Client: My target is the metallothiol transferase FosB from Staphylococcus epidermidis: MIKGINHITYSVSNIAKSIEFYRDILGADILVEGETSAYFNLGGIWLALNEEKNIPRSEIKYSYTHIAFTISDNDFEDWYIWLKENEVNILEGRDRDIRDKKSIYFTDLDGHKLELHTGSLEDRLSYYKEAKPHMNFYI

The starting nanobody is: EVQLVESGGGLVQPGRSLTLSCAASGFLSEFDYVGWYRQAPGKQRELVAAIFRRTTFYADSVKGRFTISRDNAKNSIYLQMNSLRPEDTALYYCAAGKGFPSGDYWGQGTQVTVSS

This is the structural model for those sequences.
């Protein structure tokens, strides 16, 4: 039986600059630092960075693939201001209903898509069961 | 509980300098985040300057004029304000916390008034 996420690995073009991004902008706790790699605790998840120079990376921008981290609703505006003022690449969001809760979509230095989200799965299901009767709910 | 007390506010002329201080009642070294906020009458509170670990932030309106610093040995946070403008008139608050990017603890504020 799968018991959870063990870790996430990102390939980065510059390990030193990516460490600065995850540690000092996102507030990740650095656990291990190597010459071309680093391990973090980010929101209770083991995040691994591995440096790979000189690989093509342009296609990553065409995918919706991302990871979402939870933030509290009370911190949303402070997170938005912080990311904006640190010149993080904030993506234009999707059209959302107020019941979708709030999200900030952004990228790291290499274009990996990230999300800070204020809602839970339970919030989404409660909204969808009322507003989207065409969907199949198994929960 | 940590208490934060601001001092150093007052009335100053445009173009002059002022240093705000914020004294913490606990060990400031336990907090990764320290910041200065301001609120003008009828406006929302805005972040002016912050330190989180090794990252320093300044609002665009104060870049090059204001400098935030912290001295963990003195349990103090400072805001050096140079080349003050009437638009800098506000109630200035310090904040500190382990929570990021918002502070867990807040001072009561010190008034800065920039006027001829």
């Amino acid at each position: 039986m799968i018991k959870g996420i063990n870790h996430i690995t990102y390939s980065v073009s510059n390990i030193a600059k990516s460490i600065e991004f995850y540690r000092d902008i996102l507030g990740a706790d650095i656990l291990v630092e190597g010459e071309t790699s680093a391990y973090f605790n980010l929101g209770g998840i083991w995040l691994a960075l591995n440096e790979e120079k000189n690989i093509p990376r342009s296609e990553i921008k065409y995918s919706y693939t991302h990871i979402a981290f939870t933030i509290s609703d009370n911190d949303f505006e402070d997170w938005y201001i912080w990311l904006k003022e640190n010149e993080v690449n904030i993506l234009e969001g999707r059209d959302r209903d107020i019941r979708d809760k709030k999200s900030i979509y952004f990228t790291d230095l290499d274009g990996h898509k990230l999300e800070l989200h204020t809602g839970s799965l339970e919030d989404r299901l409660s909204y969808y069961k009322e507003a989207k009767p065409h969907m199949n709910f198994y929960i | 509980e940590v208490q934060l007390v601001e001092s150093g506010g007052g009335l100053v002329q445009p173009g002059r300098s002022l240093t705000l201080s914020c004294a913490a009642s606990g060990f400031l070294s336990e907090f990764d985040y320290v910041g200065w906020y301001r609120q003008a009458p009828g406006k929302q509170r805005e972040l002016v300057a912050a330190i989180f670990r090794r990252t320093t932030f300044y609002a665009d309106s104060v870049k090059g004029r204001f400098t935030i610093s912290r001295d963990n040995a003195k349990n103090s946070i400072y805001l050096q304000m140079n080349s003050l403008r009437p638009e800098d008139t506000a109630l200035y608050y310090c904040a500190a916390g382990k929570g990021f990017p918002s502070g867990d603890y807040w001072g009561q504020g010190t008034q800065v008034t920039v006027s001829s």

Which part of the target matters here?

Consultant: The site includes target residues R23 to D29, running from a helix through a loop into a strand, and a helical face spanning D75 to N86. On that face, hydrophobic W79, I81 and W82 lie among charged D75, D78, K84 and E85. Numbering is sequential along each chain, without an antibody scheme. All structures and binding outcomes here are computed rather than measured. The starting nanobody, our first template, has no reliable predicted placement on FosB.

Client: Is it correct to say that F52E+R54W+P101F outperforms the template?

Consultant: No, it is predicted to do just as poorly. In CDR2, an aromatic ring becomes an acid and an arginine becomes a tryptophan, while CDR3 trades a proline for a phenylalanine. Neither design docks convincingly, so there are no contacts to compare, and the template stays.

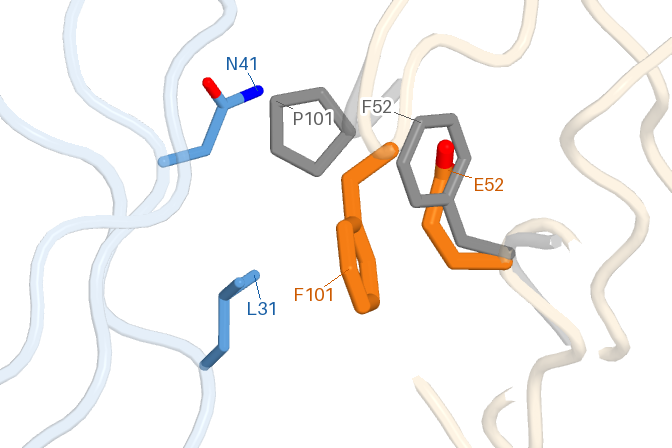
P101F and F52E near target L31 and N41, with the old binder laid onto the new pose, old side chains gray, new ones orange and target residues blue. The close-ups each come from a single predicted structure, whose polar contacts are dashed; only those that persist from model to model count as bonds in the text.

Client: Is the P101L mutant a stronger binder?

Consultant: No, its prediction is equally poor. Leucine frees the CDR3 backbone from proline's ring and adds hydrophobic surface, but the nanobody still finds no definite position. We keep the starting sequence.

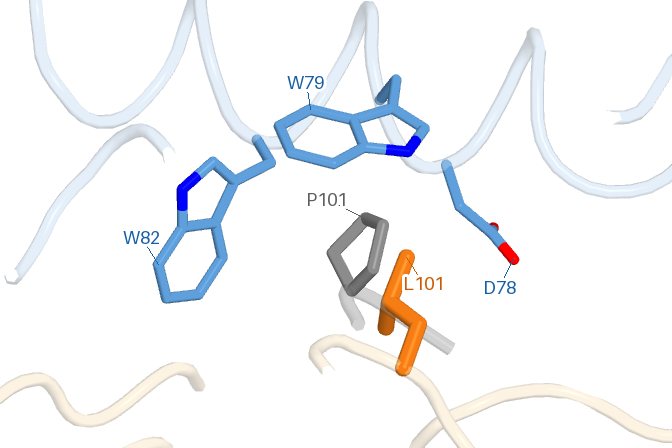
P101L with target D78, W79 and W82.

Client: Should I expect T55N+F57M+Y58N to leave binding as it is, or change it?

Consultant: Expect a large change for the better. With these CDR2 mutations, a defined interface appears. Binder N55 rests against target D24 and hydrogen-bonds to target N86. The binder's flexible, hydrophobic M57 lies against target W82 and E85, while its N58 only grazes E85. The contacts point to positions 55 and 57, but this mutant cannot separate the three mutations. It becomes the template.

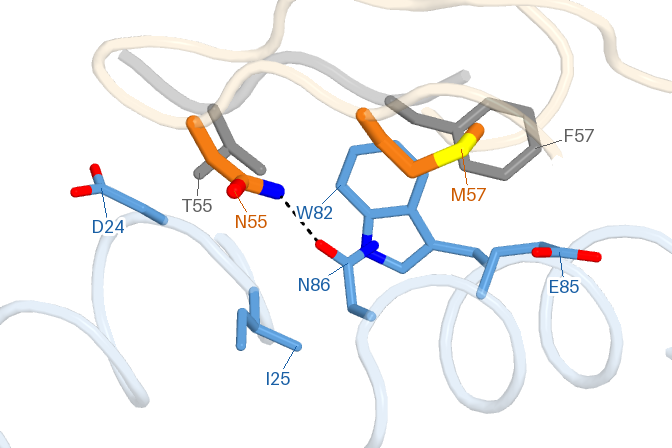
T55N and F57M with target D24, I25, W82, E85 and N86.

Client: Does N55Y strengthen binding?

Consultant: No, predicted binding gets much weaker, so N55 stays. The asparagine touches target D24 and hydrogen-bonds to N86, whereas the tyrosine mutant has no dependable placement. A large ring probably cannot fit where the small amide bridges the two parts of the site.

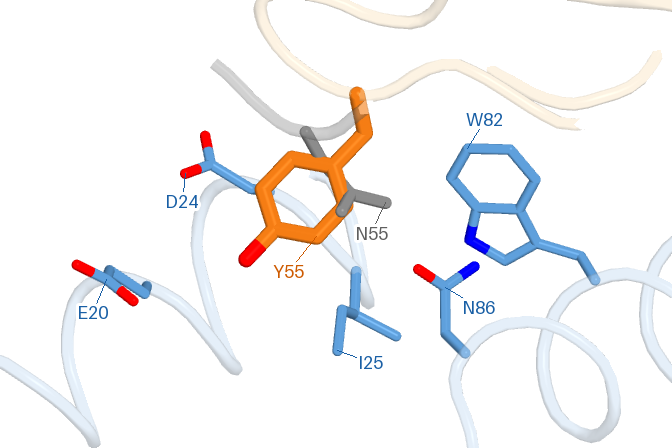
N55Y with target E20, D24, I25, W82 and N86.

Client: Would it be fair to say that R54L outperforms the template?

Consultant: No, it is predicted to underperform badly. Binder R54, in CDR2, lies against target R23, so removing one of two neighboring positive charges might look helpful. But leucine only brushes target D24, and hydrogen bonds vanish between binder R53 and the target's G27 backbone, and between binder N55 and target N86. New contacts, including a bond from that asparagine to the target's D24 backbone, apparently do not compensate. We keep R54.

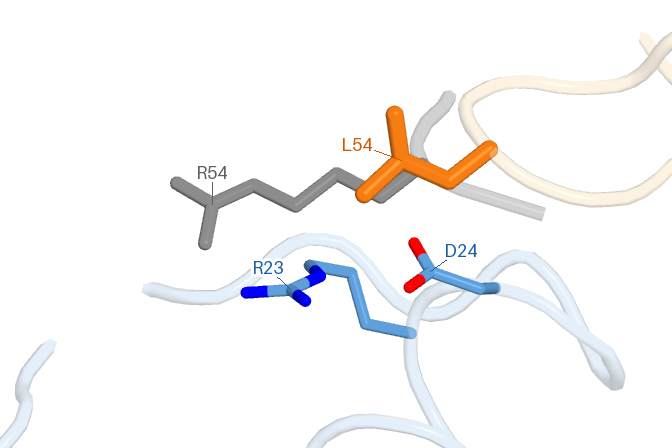
R54L with target R23 and D24.

Client: Is the Y33L mutant a stronger binder?

Consultant: Yes, it is predicted to be stronger. The CDR1 tyrosine only skims target W82, and leucine makes no consistent target contact, so the benefit is probably indirect. CDR2 resettles: binder R53 gains packing against target D24, N55 against target N86, and M57 against target I81. Meanwhile, binder R54 and N55 lose their packing against target R23 and D24, respectively. Y33L joins the template.

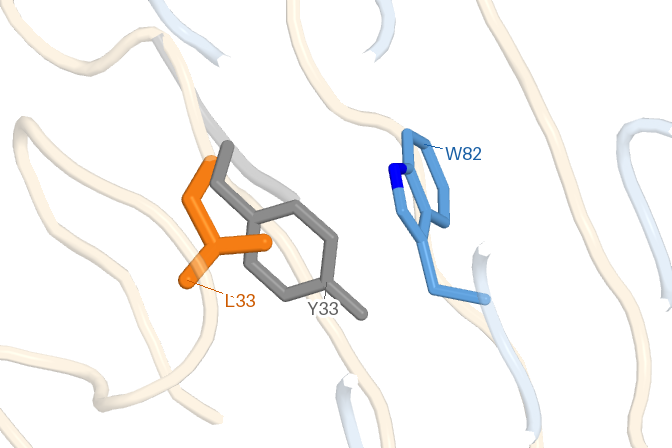
Y33L with target W82.

Client: Should I expect P101V to leave binding intact?

Consultant: No, expect it to get far worse. In CDR3, binder P101 nestles against target D75, D78 and W79. With valine, the nanobody no longer docks reliably. The two residues are similar in size, which suggests that proline's ring shape or its restraint on the loop matters. P101 stays.

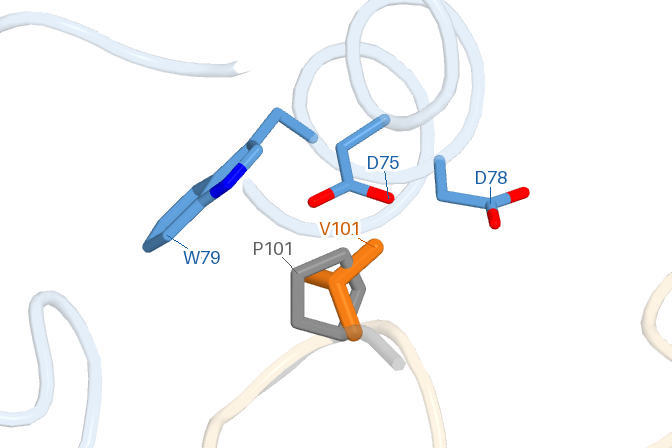
P101V with target D75, D78 and W79.

Client: Does R53W+M57Y strengthen binding?

Consultant: No, modelled binding is far weaker, with no trustworthy placement. In the template's CDR2, R53 hydrogen-bonds to the backbone of target R23 and A28 and forms a salt bridge with target D29. Tryptophan cannot reproduce that charged network. Binder M57 covers target I81, W82 and E85, where a rigid tyrosine may fit less well. Either mutation could be responsible, and neither is kept.

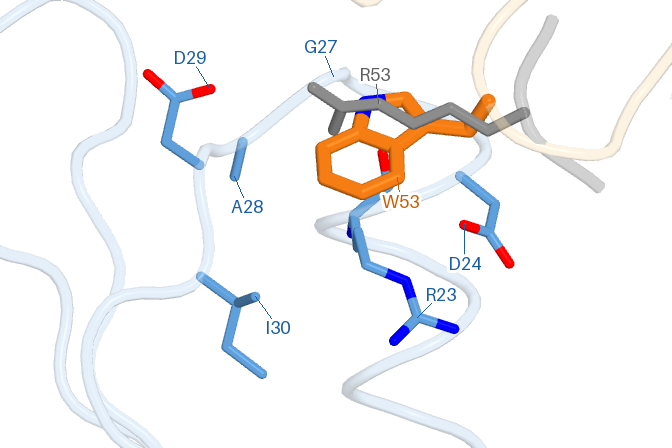
R53W with target R23, D24, G27, A28, D29 and I30.

Client: Is it correct that P101Y+S102K outperforms the template?

Consultant: No, it falls far behind in the predictions and has no settled binding position. It replaces the proline that sits against target D75, D78 and W79, along with a serine that just reaches D75. Lysine could in principle pair with those acids, but no such benefit shows. Losing proline is a plausible cause, given P101V, though lysine may contribute. The template stands.

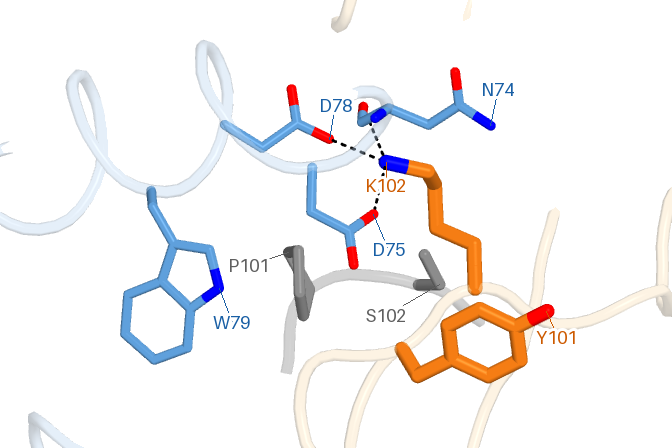
P101Y and S102K with target N74, D75, D78 and W79.

Client: Is the N58Y mutant a stronger binder?

Consultant: No, it is predicted to bind about as well. This restores the original CDR2 tyrosine, and either side chain makes only glancing contact with target E85. Position 58 therefore looks peripheral, and probably explains little of the gain from T55N+F57M+Y58N. The template keeps N58.

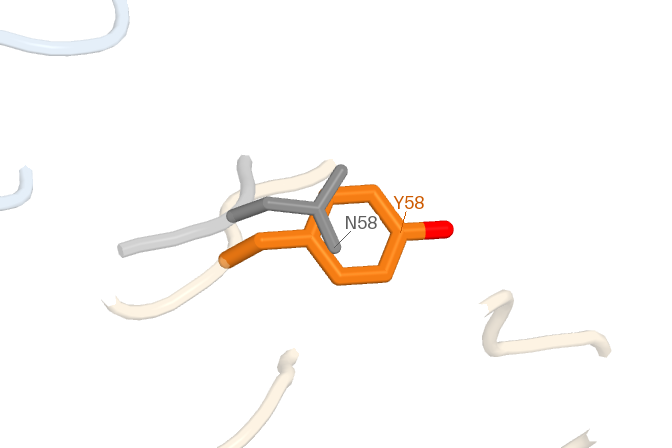
N58Y, with no target residue close enough to be drawn.

Client: Should I expect M57Y+F100K to leave binding intact, or change it?

Consultant: Expect a change for the worse. Tyrosine at binder position 57 keeps contact with target E85 but loses I81 and W82. In CDR3, F100 lies against target D78, W79 and W82, whereas lysine touches target W79 and D75, forming a salt bridge with the latter. That charge pair seems not to repay the lost hydrophobic packing, although the two mutations' effects cannot be separated. Both are dropped.

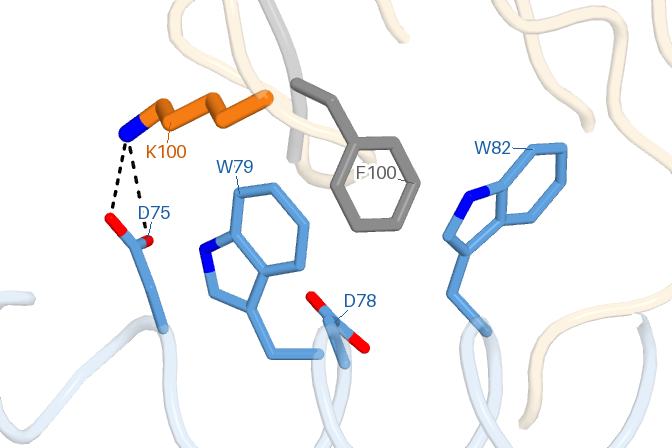
F100K with target D75, D78, W79 and W82.

Client: Does F100Y+P101F strengthen binding?

Consultant: No, predicted binding weakens sharply, and no credible complex remains. Together, binder F100 and P101 cover target D75, D78, W79 and W82. The mutant adds a hydroxyl to the first and swaps the second for a bulky aromatic residue. This again fits a need for proline, so it says little about F100Y alone. The template is unchanged.

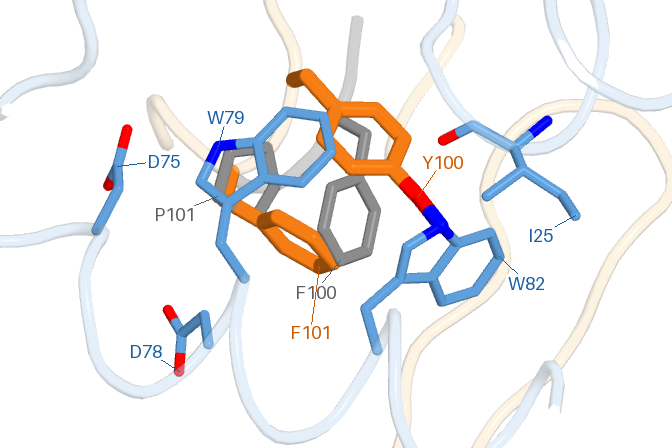
F100Y and P101F with target I25, D75, D78, W79 and W82.

Client: Can I say that N58S+G103A outperforms the template?

Consultant: No, predicted performance is on par. Serine at binder position 58 still only grazes target E85, and neither glycine nor alanine at CDR3 position 103 touches the target consistently. Binder R54 gains a salt bridge with target D24 while binder D60 loses one with target K84, which may balance out. Neither mutation is carried forward.

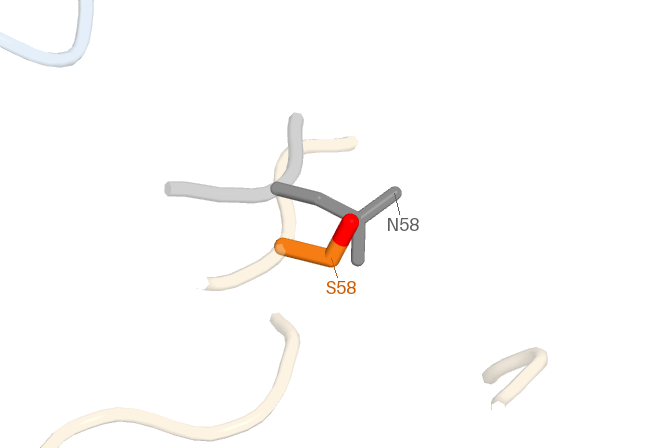
N58S, with no target residue near enough to be shown.

Client: Is the F52N+N55L+K98R mutant a stronger binder?

Consultant: No, it is predicted to be far weaker, and its placement becomes uncertain. It removes the binder's F52 ring from target D24, G27 and W82, and leucine cannot make the hydrogen bond that binder N55 offers target N86. K98, in CDR3, has no lasting target contact, so the CDR2 mutations are the likelier causes. We keep the template.

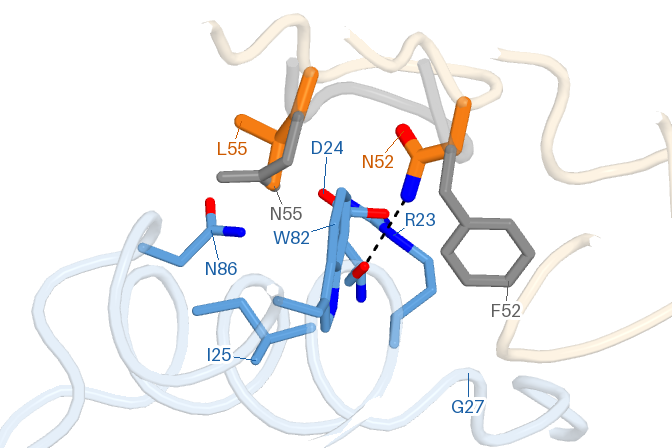
F52N and N55L with target R23, D24, I25, G27, W82 and N86.

Client: Should I expect N55T to preserve binding, or change it?

Consultant: Expect a large change for the worse. The original threonine still touches target W82, but it hydrogen-bonds to the target's D24 backbone instead of N86. Binder F52 and R53 also lose packing against target D24. This single reversion shows that asparagine matters in the predictions, probably because its amide reaches N86 and positions the surrounding loop. N55 stays.

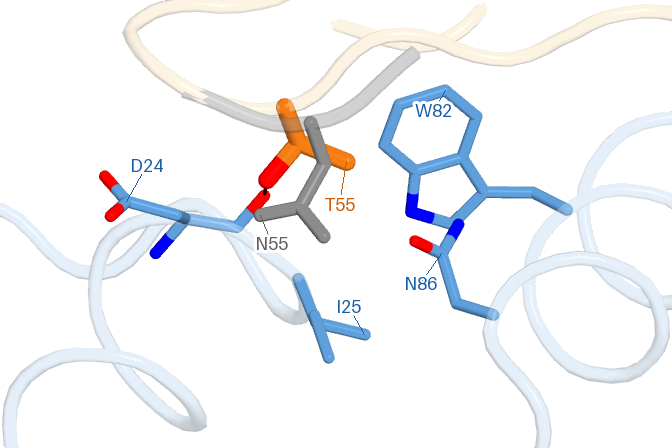
N55T with target D24, I25, W82 and N86.

Client: Does F52W+R54N strengthen binding?

Consultant: Yes, it strengthens predicted binding. The larger ring of binder W52 keeps contact with target G27 and W82, gives up D24, and reaches hydrophobic L26 and W79. Binder N54 stays against target D24, adds a hydrogen bond to it, and removes the positive charge beside target R23. Binder R53 and P101 lose packing against target R23 and W79, respectively. Either mutation could supply the gain, and both enter the template.

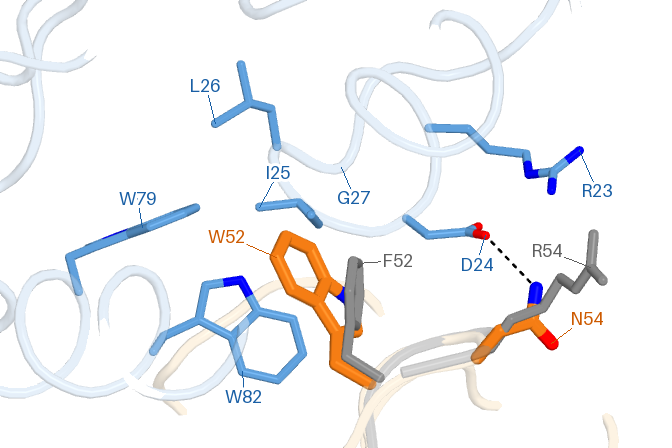
F52W and R54N with target R23, D24, I25, L26, G27, W79 and W82.

Client: Which design comes out best overall?

Consultant: The one carrying Y33L+F52W+R54N+T55N+F57M+Y58N. It has a confidently modelled interface and is predicted to bind far better than the starting nanobody. Its sequence is: EVQLVESGGGLVQPGRSLTLSCAASGFLSEFDLVGWYRQAPGKQRELVAAIWRNNTMNADSVKGRFTISRDNAKNSIYLQMNSLRPEDTALYYCAAGKGFPSGDYWGQGTQVTVSS

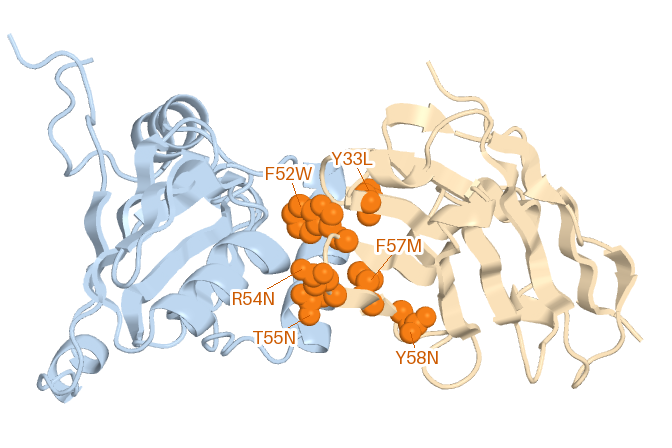
The whole final complex, with the target pale blue, the binder pale orange and side chains that differ from the start as orange spheres.

Client: So what does this target want from a binder?

Consultant: The predictions favor hydrophobic cover over target W79, I81 and W82, supplied by a large aromatic residue at binder position 52, a flexible methionine at 57 and a phenylalanine at 100. Those preferences come from combined mutations, so they are less certain individually. Single mutations support proline at binder position 101, against target D75 and D78, and asparagine at 55, bonded to target N86.

Around that center, they favor well-placed polar groups. Binder R53 pairs with target D29 and bonds to the nearby backbone, while a neutral amide at binder position 54 bonds to target D24. The binder's framework adds contacts that no mutation tests directly: L47 against target D78, and salt bridges from D60 and K63 to target K84 and E85, respectively. Leucine is preferred to tyrosine at binder position 33, apparently indirectly, and 58 tolerates asparagine, tyrosine or serine.

The predictions argue against replacing binder N55 or P101, or putting leucine at 54. More tentatively, they also argue against giving up R53's charged network, putting a small polar residue at 52, or trading hydrophobic packing for a salt bridge.